# Side-chain choices in a minibinder for nitrile hydratase subunit beta

The target is bacterial nitrile hydratase subunit beta.

Target sequence: MSAPPGQEPDDTDASERNAERAELHFLAALTDELMRALLTSGVLTQAQLNEIEAETAKKIGSIPRAW

Starting binder sequence: SAELKRLLKEMIALLEEDAKDYPKISKFIKELKKEVDGASLKTLIAIIIQQLAIAQELMGSGKPLKSPKAVVGALKRLTAQINKIFRELQAANN

Structure prediction before any mutation:
């Protein structure tokens, strides 16, 4: 056992929880990068993107993300 | 766009599982899932944006996704496929 009980933390447990939290933060960052790439490419305008977000927010009962 | 549809269905399935406790979100995901097969590229991109908004809503509630590693992996693959498609479209439109 590389992680004795009651000892906070060995690198394994802390690394796993930090990795899970980092994956969630990375999801948010990757989403932001994708949205900016869509805007830069000209495939969508900012107005179109925000319209999609507003309609989504209505459907799911949340506050729309601005882009 | 067959690969993009496959990747999008994968992400939809993951988020549908995480949204089971949220009836409005679950209903909307089910509606979007039905639209994928017949969707144009622009519609697929809209659906992807909507799935990302759902993922961010679930994440922003402070509750962890059931499989956050799987969701991030699916998004990475979607993003890579979108970038590939954009390069191909730019080349075709020149």
């Amino acid at each position: 056992m590389s992680a004795p009980p009651g000892q906070e933390p060995d690198d394994t447990d802390a690394s796993e929880r930090n990795a899970e939290r980092a994956e969630l933060h990375f999801l948010a960052a990757l989403t932001d990068e994708l949205m900016r790439a869509l805007l830069t490419s000209g495939v969508l305008t900012q107005a179109q993107l925000n319209e999609i977000e507003a309609e989504t927010a209505k459907k799911i009962g949340s506050i729309p993300r601005a882009w | 766009s067959a690969e993009l549809k496959r990747l999008l269905k994968e992400m939809i399935a993951l988020l549908e599982e995480d949204a089971k406790d949220y009836p409005k979100i679950s209903k909307f995901i089910k509606e979007l899932k039905k639209e994928v097969d017949g969707a144009s590229l622009k519609t697929l991109i809209a659906i992807i944006i909507q799935q990302l908004a759902i993922a961010q809503e679930l994440m922003g509630s402070g509750k962890p996704l059931k499989s956050p590693k799987a969701v991030v992996g699916a998004l990475k693959r979607l993003t890579a496929q979108i970038n590939k498609i954009f390069r191909e479209l730019q080349a075709a439109n020149n």

All structures here are computer models, and the effects on binding are predicted from them, not measured.

## The target's L34–L38 patch and the helix around T56

Round 1 makes the binder substitution I82V, and the ranking stays about level. This helix 4 position rests against target L34 with either side chain, so isoleucine's extra carbon seems dispensable. The starting design is retained.

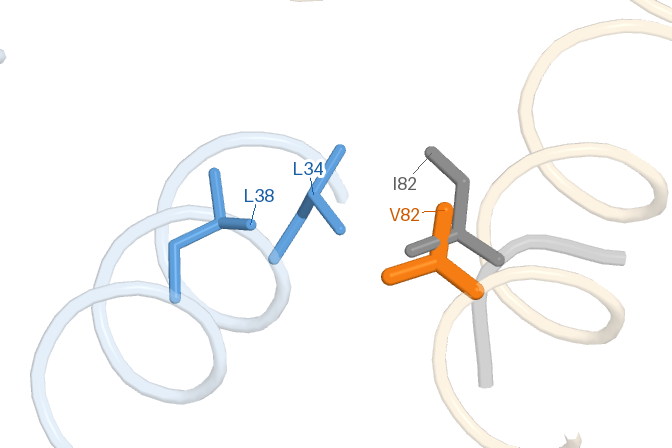
I82V beside target L34 and L38, with the old side chain gray, the new one orange and target residues blue. Each close-up shows one of several predicted models, with close polar atoms joined by dashes; the text goes by what most predictions agree on, which may be fewer bonds.

Round 2 tries Q50R+E57K in helix 3, with no real change in predicted binding. R50 keeps glutamine's contacts with target I52 and T56, adding a salt bridge to E55 and a hydrogen bond to T56. K57 stays on target I60 and trades S62 for a hydrogen bond to the G61 backbone. The new polar contacts may barely repay the cost of displacing water. Neither substitution is kept.

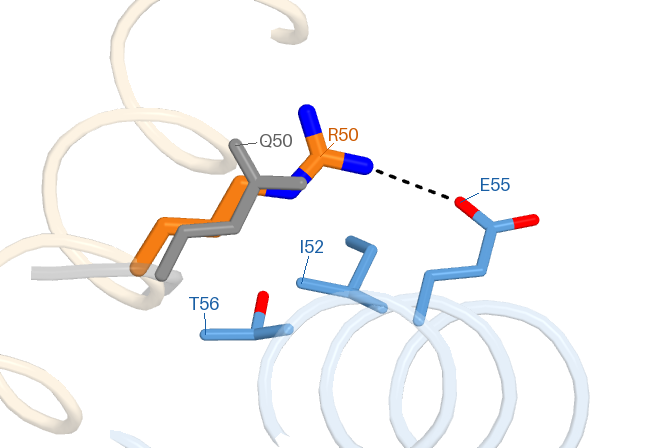
Q50R with target I52, E55 and T56.

In round 3, A53L+F86I ranks far higher. In helix 3, L53 reaches target E53 as well as T56, which alanine already touched. In helix 4, I86 keeps target L38 but exchanges S41 and V43 for A37. Nearby, binder Q56 switches its hydrogen bond from target R65 to T31. More bulk at one site and less at the other may seat the helices better, though the two effects cannot be separated. This becomes the best design so far.

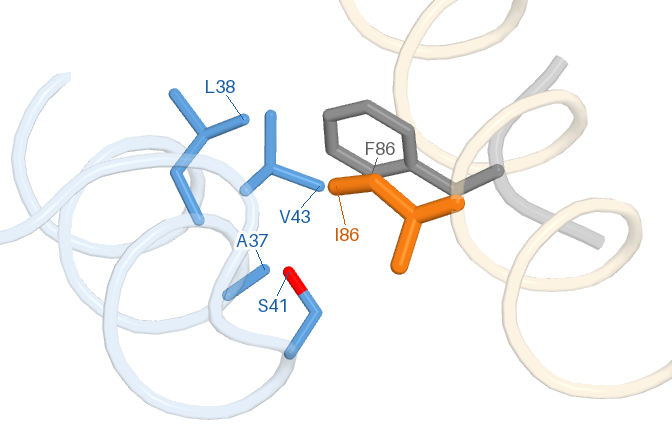
F86I with target A37, L38, S41 and V43.

Round 4, L53H+S61T, roughly ties with that design. H53 still lies against target T56, touches A57 and hydrogen-bonds to E53 and S62, while the binder's loop residue T61 finds no lasting partner. Elsewhere, binder I49 gains target M35, but I86 loses target L38. The gains and losses may cancel, and the pair is set aside.

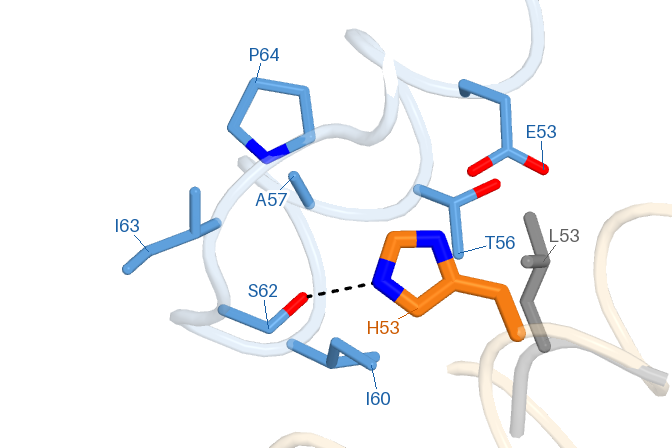
L53H among target E53, T56, A57 and S62.

## The target helix from L24 to L34

Round 5 introduces L52M+L75K, which is predicted to diminish binding. In helix 3, M52 settles against target L30, T31 and L34, where leucine only grazed the surface. In helix 4, K75 remains on target L27. A charge beside that hydrophobic residue could outweigh the added packing, but either substitution may be responsible. Both are dropped.

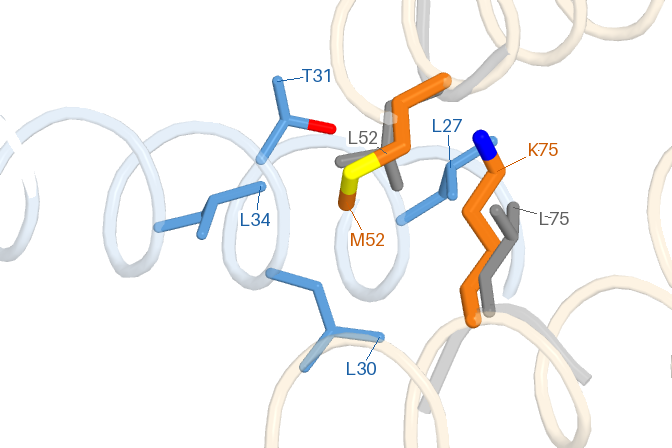
L52M+L75K with target L27, L30, T31 and L34.

Round 6 introduces G60S+I82V, which is predicted to boost binding. Position 60 only brushes target L24 before and after, and position 82 stays on target L34, so the contacts do not explain the gain. Replacing a flexible glycine might steady helix 3. That would fit the neutral I82V of round 1, although the background has since changed. Both substitutions carry forward.

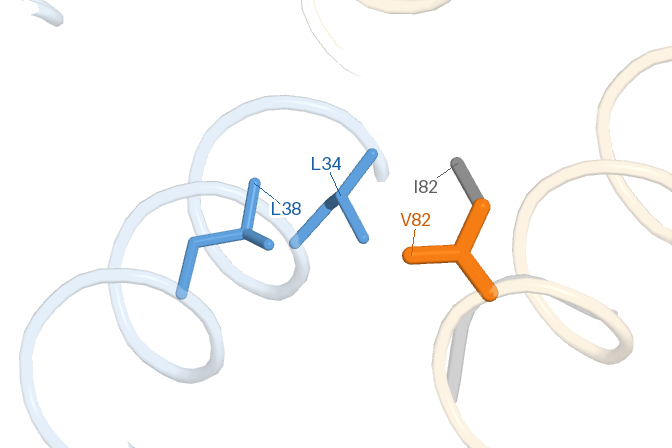
I82V next to target L34 and L38.

## The hydrophobic surface around target L34, L38 and I52

With I49T, round 7 ranks lower. Isoleucine at this helix 3 position spans target L38 and I52, whereas threonine reaches only I52. Binder Q50 also loses a hydrogen bond to target T56. A smaller, more polar residue appears poorly suited to bridging hydrophobic side chains on the two target helices, and I49 stays.

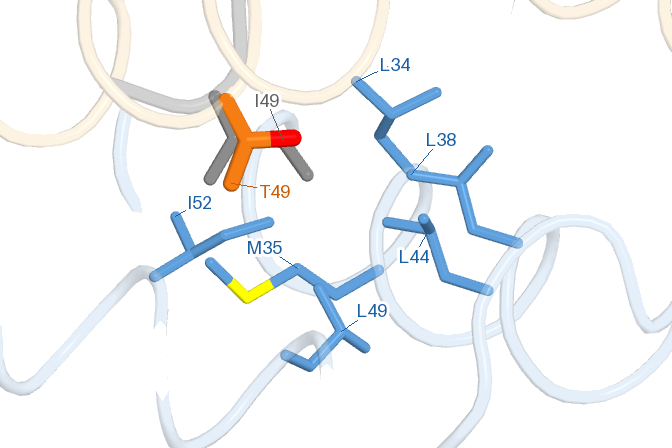
I49T among target L34, M35, L38, L44, L49 and I52.

Round 8 tests I45V+K69F and ranks below the best design so far. V45 in helix 3 still touches target L38, and F69 in helix 4 only skims target E23, as lysine did. The contacts show no clear cause, though thinner packing or a lost long-range attraction to the glutamate could contribute. The pair is discarded.

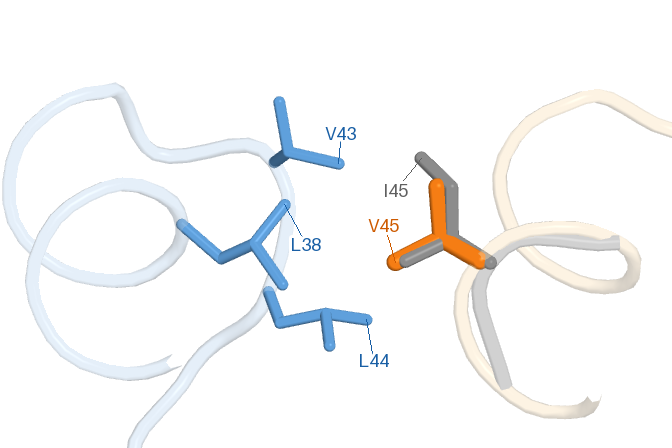
I45V with target L38, V43 and L44.

For round 9, I45K+I86M is predicted to diminish binding sharply. Both isoleucines contacted target L38, and I86 also met target A37. The variant cannot be placed reliably on the target, so there are no new contacts to interpret. Lysine on this hydrophobic patch is a plausible problem, but methionine may share the blame. Both isoleucines remain.

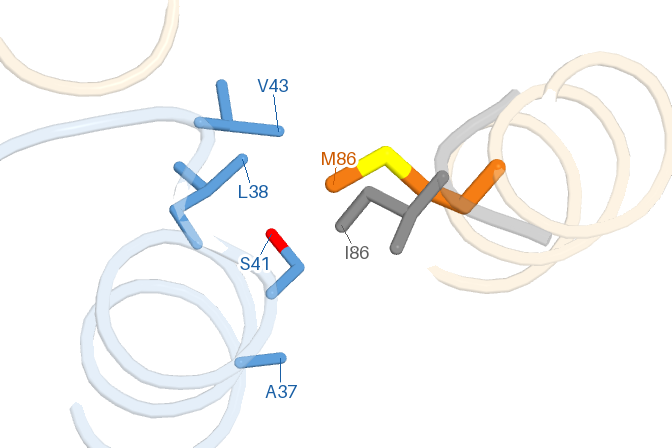
I86M with target A37, L38, S41 and V43.

Round 10 brings A46V+T79Y, and the design ranks lower. V46 in helix 3 touches target I52 just as alanine did. Y79 in helix 4 keeps target L30 and L34 and adds E33, while binder Q56 loses target L24. The ring may nudge the helices apart, though it is not tested alone. Neither change is adopted.

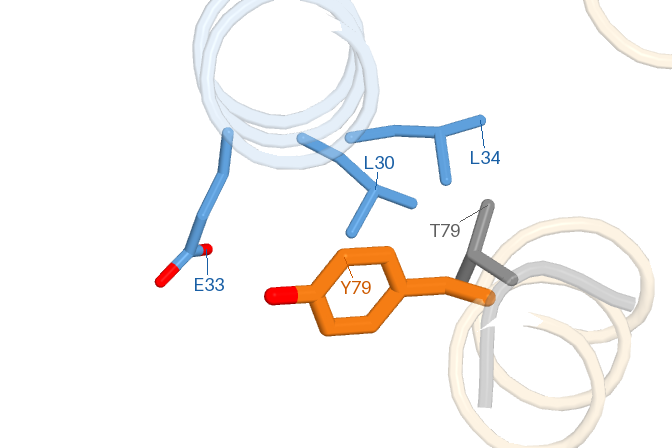
T79Y beside target L30, E33 and L34.

In round 11, V82Y+I86Y ranks far lower. Y82 extends from target L34 to L38, but Y86 leaves target A37 and L38 for S41. Binder T79 comes off target L34, and binder Q50 and Q56 lose contacts too. Large rings a helical turn apart probably crowd a surface that compact aliphatic residues fit. The pair is rejected.

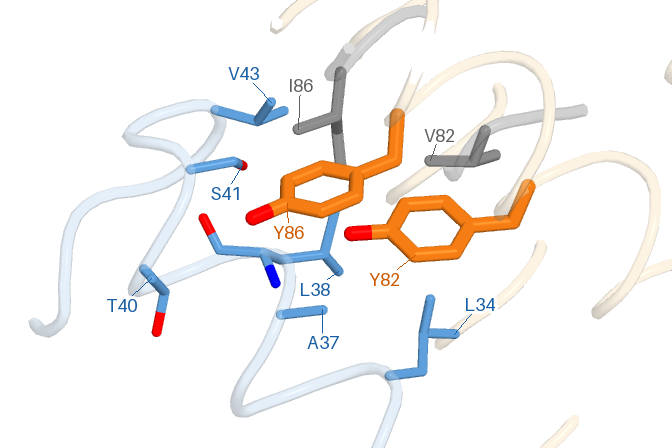
V82Y+I86Y with target L34, A37, L38 and S41.

Round 12, A46R+L89M, leaves predicted binding essentially unchanged. R46 preserves the contact with target I52, and M89 in helix 4, like leucine, hardly reaches target V43. Binder K42 picks up target L44 without evident benefit. Position 46 seems to have room for a long side chain, perhaps with its charge in solvent. The best design so far stands.

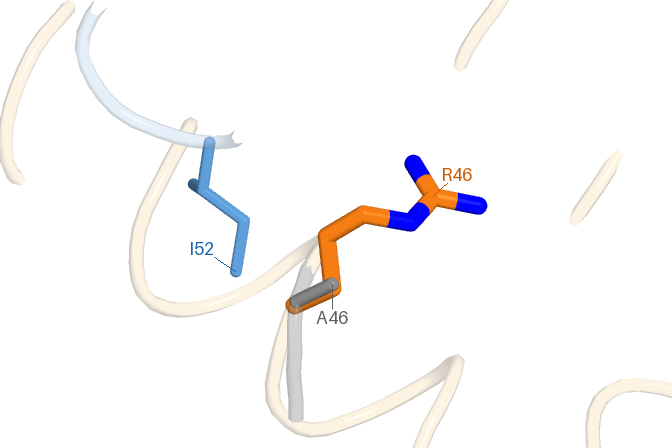
A46R next to target I52.

## The face bearing target L27, T31 and M35

Round 13 makes L52W+Q90G and ranks much lower. W52 keeps target T31 and adds M35, but binder Q56 loses target L24 and A28. G90 gives up a marginal contact with target S41. The indole may wedge the interface open, and glycine may loosen helix 4, but their shares are unknown. Neither carries forward.

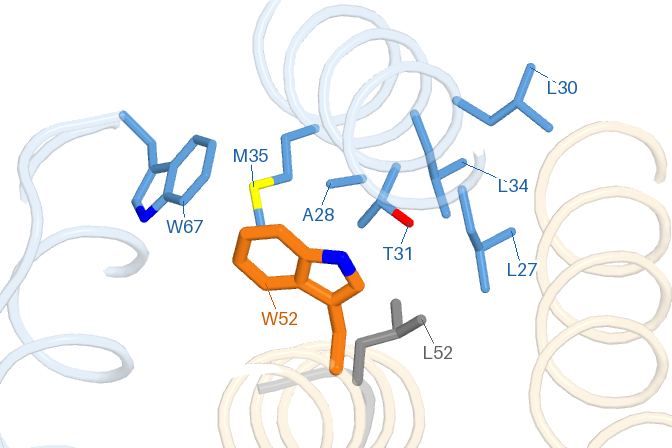
L52W among target L27, A28, T31, L34 and M35.

Round 14 makes L75A and ranks higher. Leucine sat against target L27, while alanine only grazes L27 and L30. Binder I49 gains target M35, and Q50 loses its hydrogen bond to target T56. Trimming this side chain may let neighbouring surfaces settle together, although the contacts alone do not establish that. The variant becomes the best design so far.

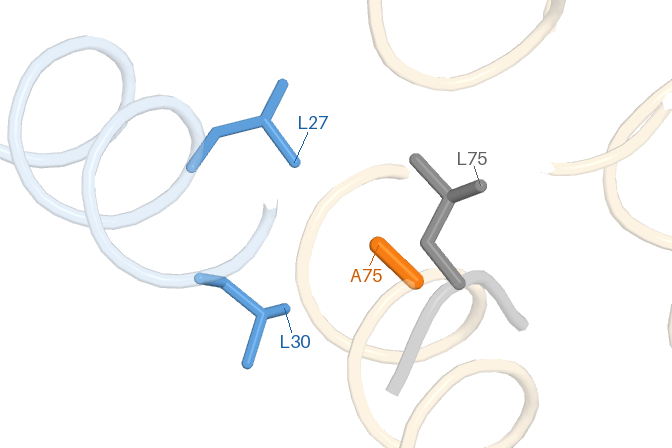
L75A beside target L27 and L30.

In round 15, I49Y+M59Y is predicted to diminish binding. Y49 adds target T31, L49 and E53, hydrogen-bonding to the glutamate, yet both it and binder I86 lose target L38. Y59 in helix 3 keeps target E23 and L24 but loses L27. As with I49T, losing L38 may matter, though here position 59 could contribute too. The pair is dropped.

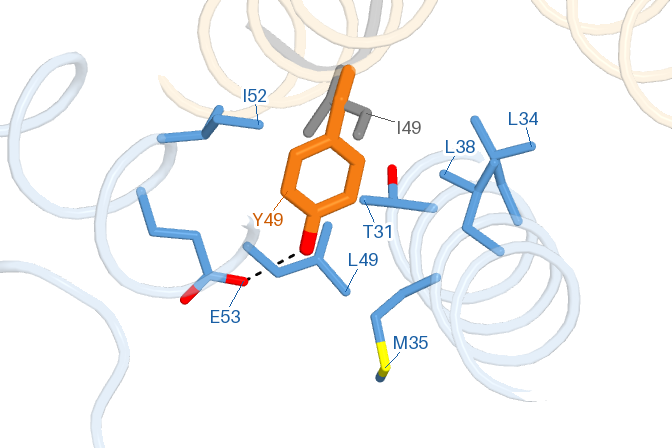
I49Y among target T31, M35, L38, L49, I52 and E53.

Round 16 tries Q56W, which ranks about the same. Tryptophan keeps target L24 and A28 and reaches W67, but gives up L27 and the hydrogen bond to T31. Binder M59 also loses target L27. New aromatic packing seems to offset the losses, and Q56 is retained.

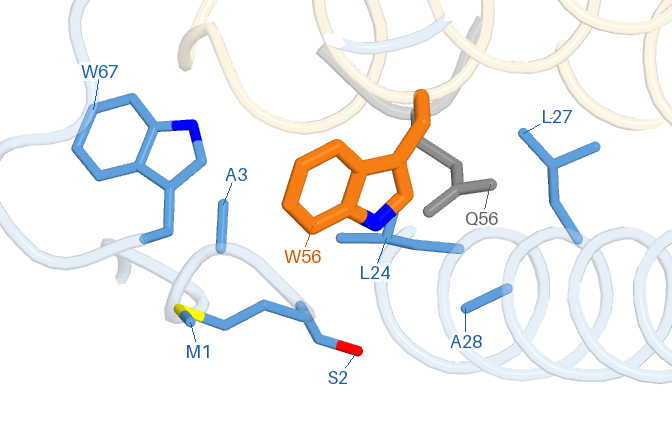
Q56W with target L24, L27, A28 and W67.

## The whole interface

The best design overall comes from round 14. It carries A53L+G60S+L75A+I82V+F86I and ranks far higher than the start.

Final binder sequence: SAELKRLLKEMIALLEEDAKDYPKISKFIKELKKEVDGASLKTLIAIIIQQLLIAQELMSSGKPLKSPKAVVGAAKRLTAQVNKIIRELQAANN

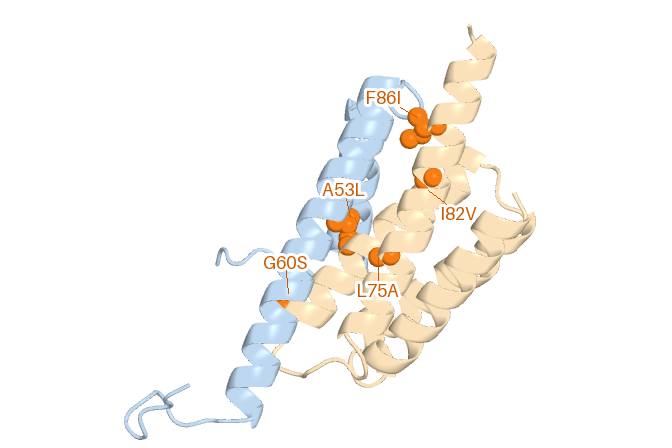
The final complex, with the target pale blue, the binder pale orange and side chains that differ from the start as orange spheres.

The predictions favor a mostly hydrophobic binder face with carefully sized side chains. Around target L34, A37 and L38, they favor branched aliphatic residues: isoleucine at binder positions 45, 49 and 86, and valine or isoleucine at 82. Opposite target E53 and T56, leucine at 53 is part of the pair giving the largest gain, and histidine appears tolerated. Binder I25, F28 and I54 cover the same target helix toward I60, though they are never varied.

Along target L24 to T31, the favored set is binder L52, Q56 and M59, with a small alanine at 75 and possibly serine over glycine at 60. Position 56 also accepts tryptophan.

The predictions disfavor threonine at 49. With the caution that the evidence comes from paired substitutions, they also argue against lysine at 45 or 75 and large aromatic rings at 49, 52, 59, 79, 82 or 86. Extra hydrogen bonds and a salt bridge near target T56 bring no clear predicted gain. What the models favor is keeping target L38 covered without crowding its helix.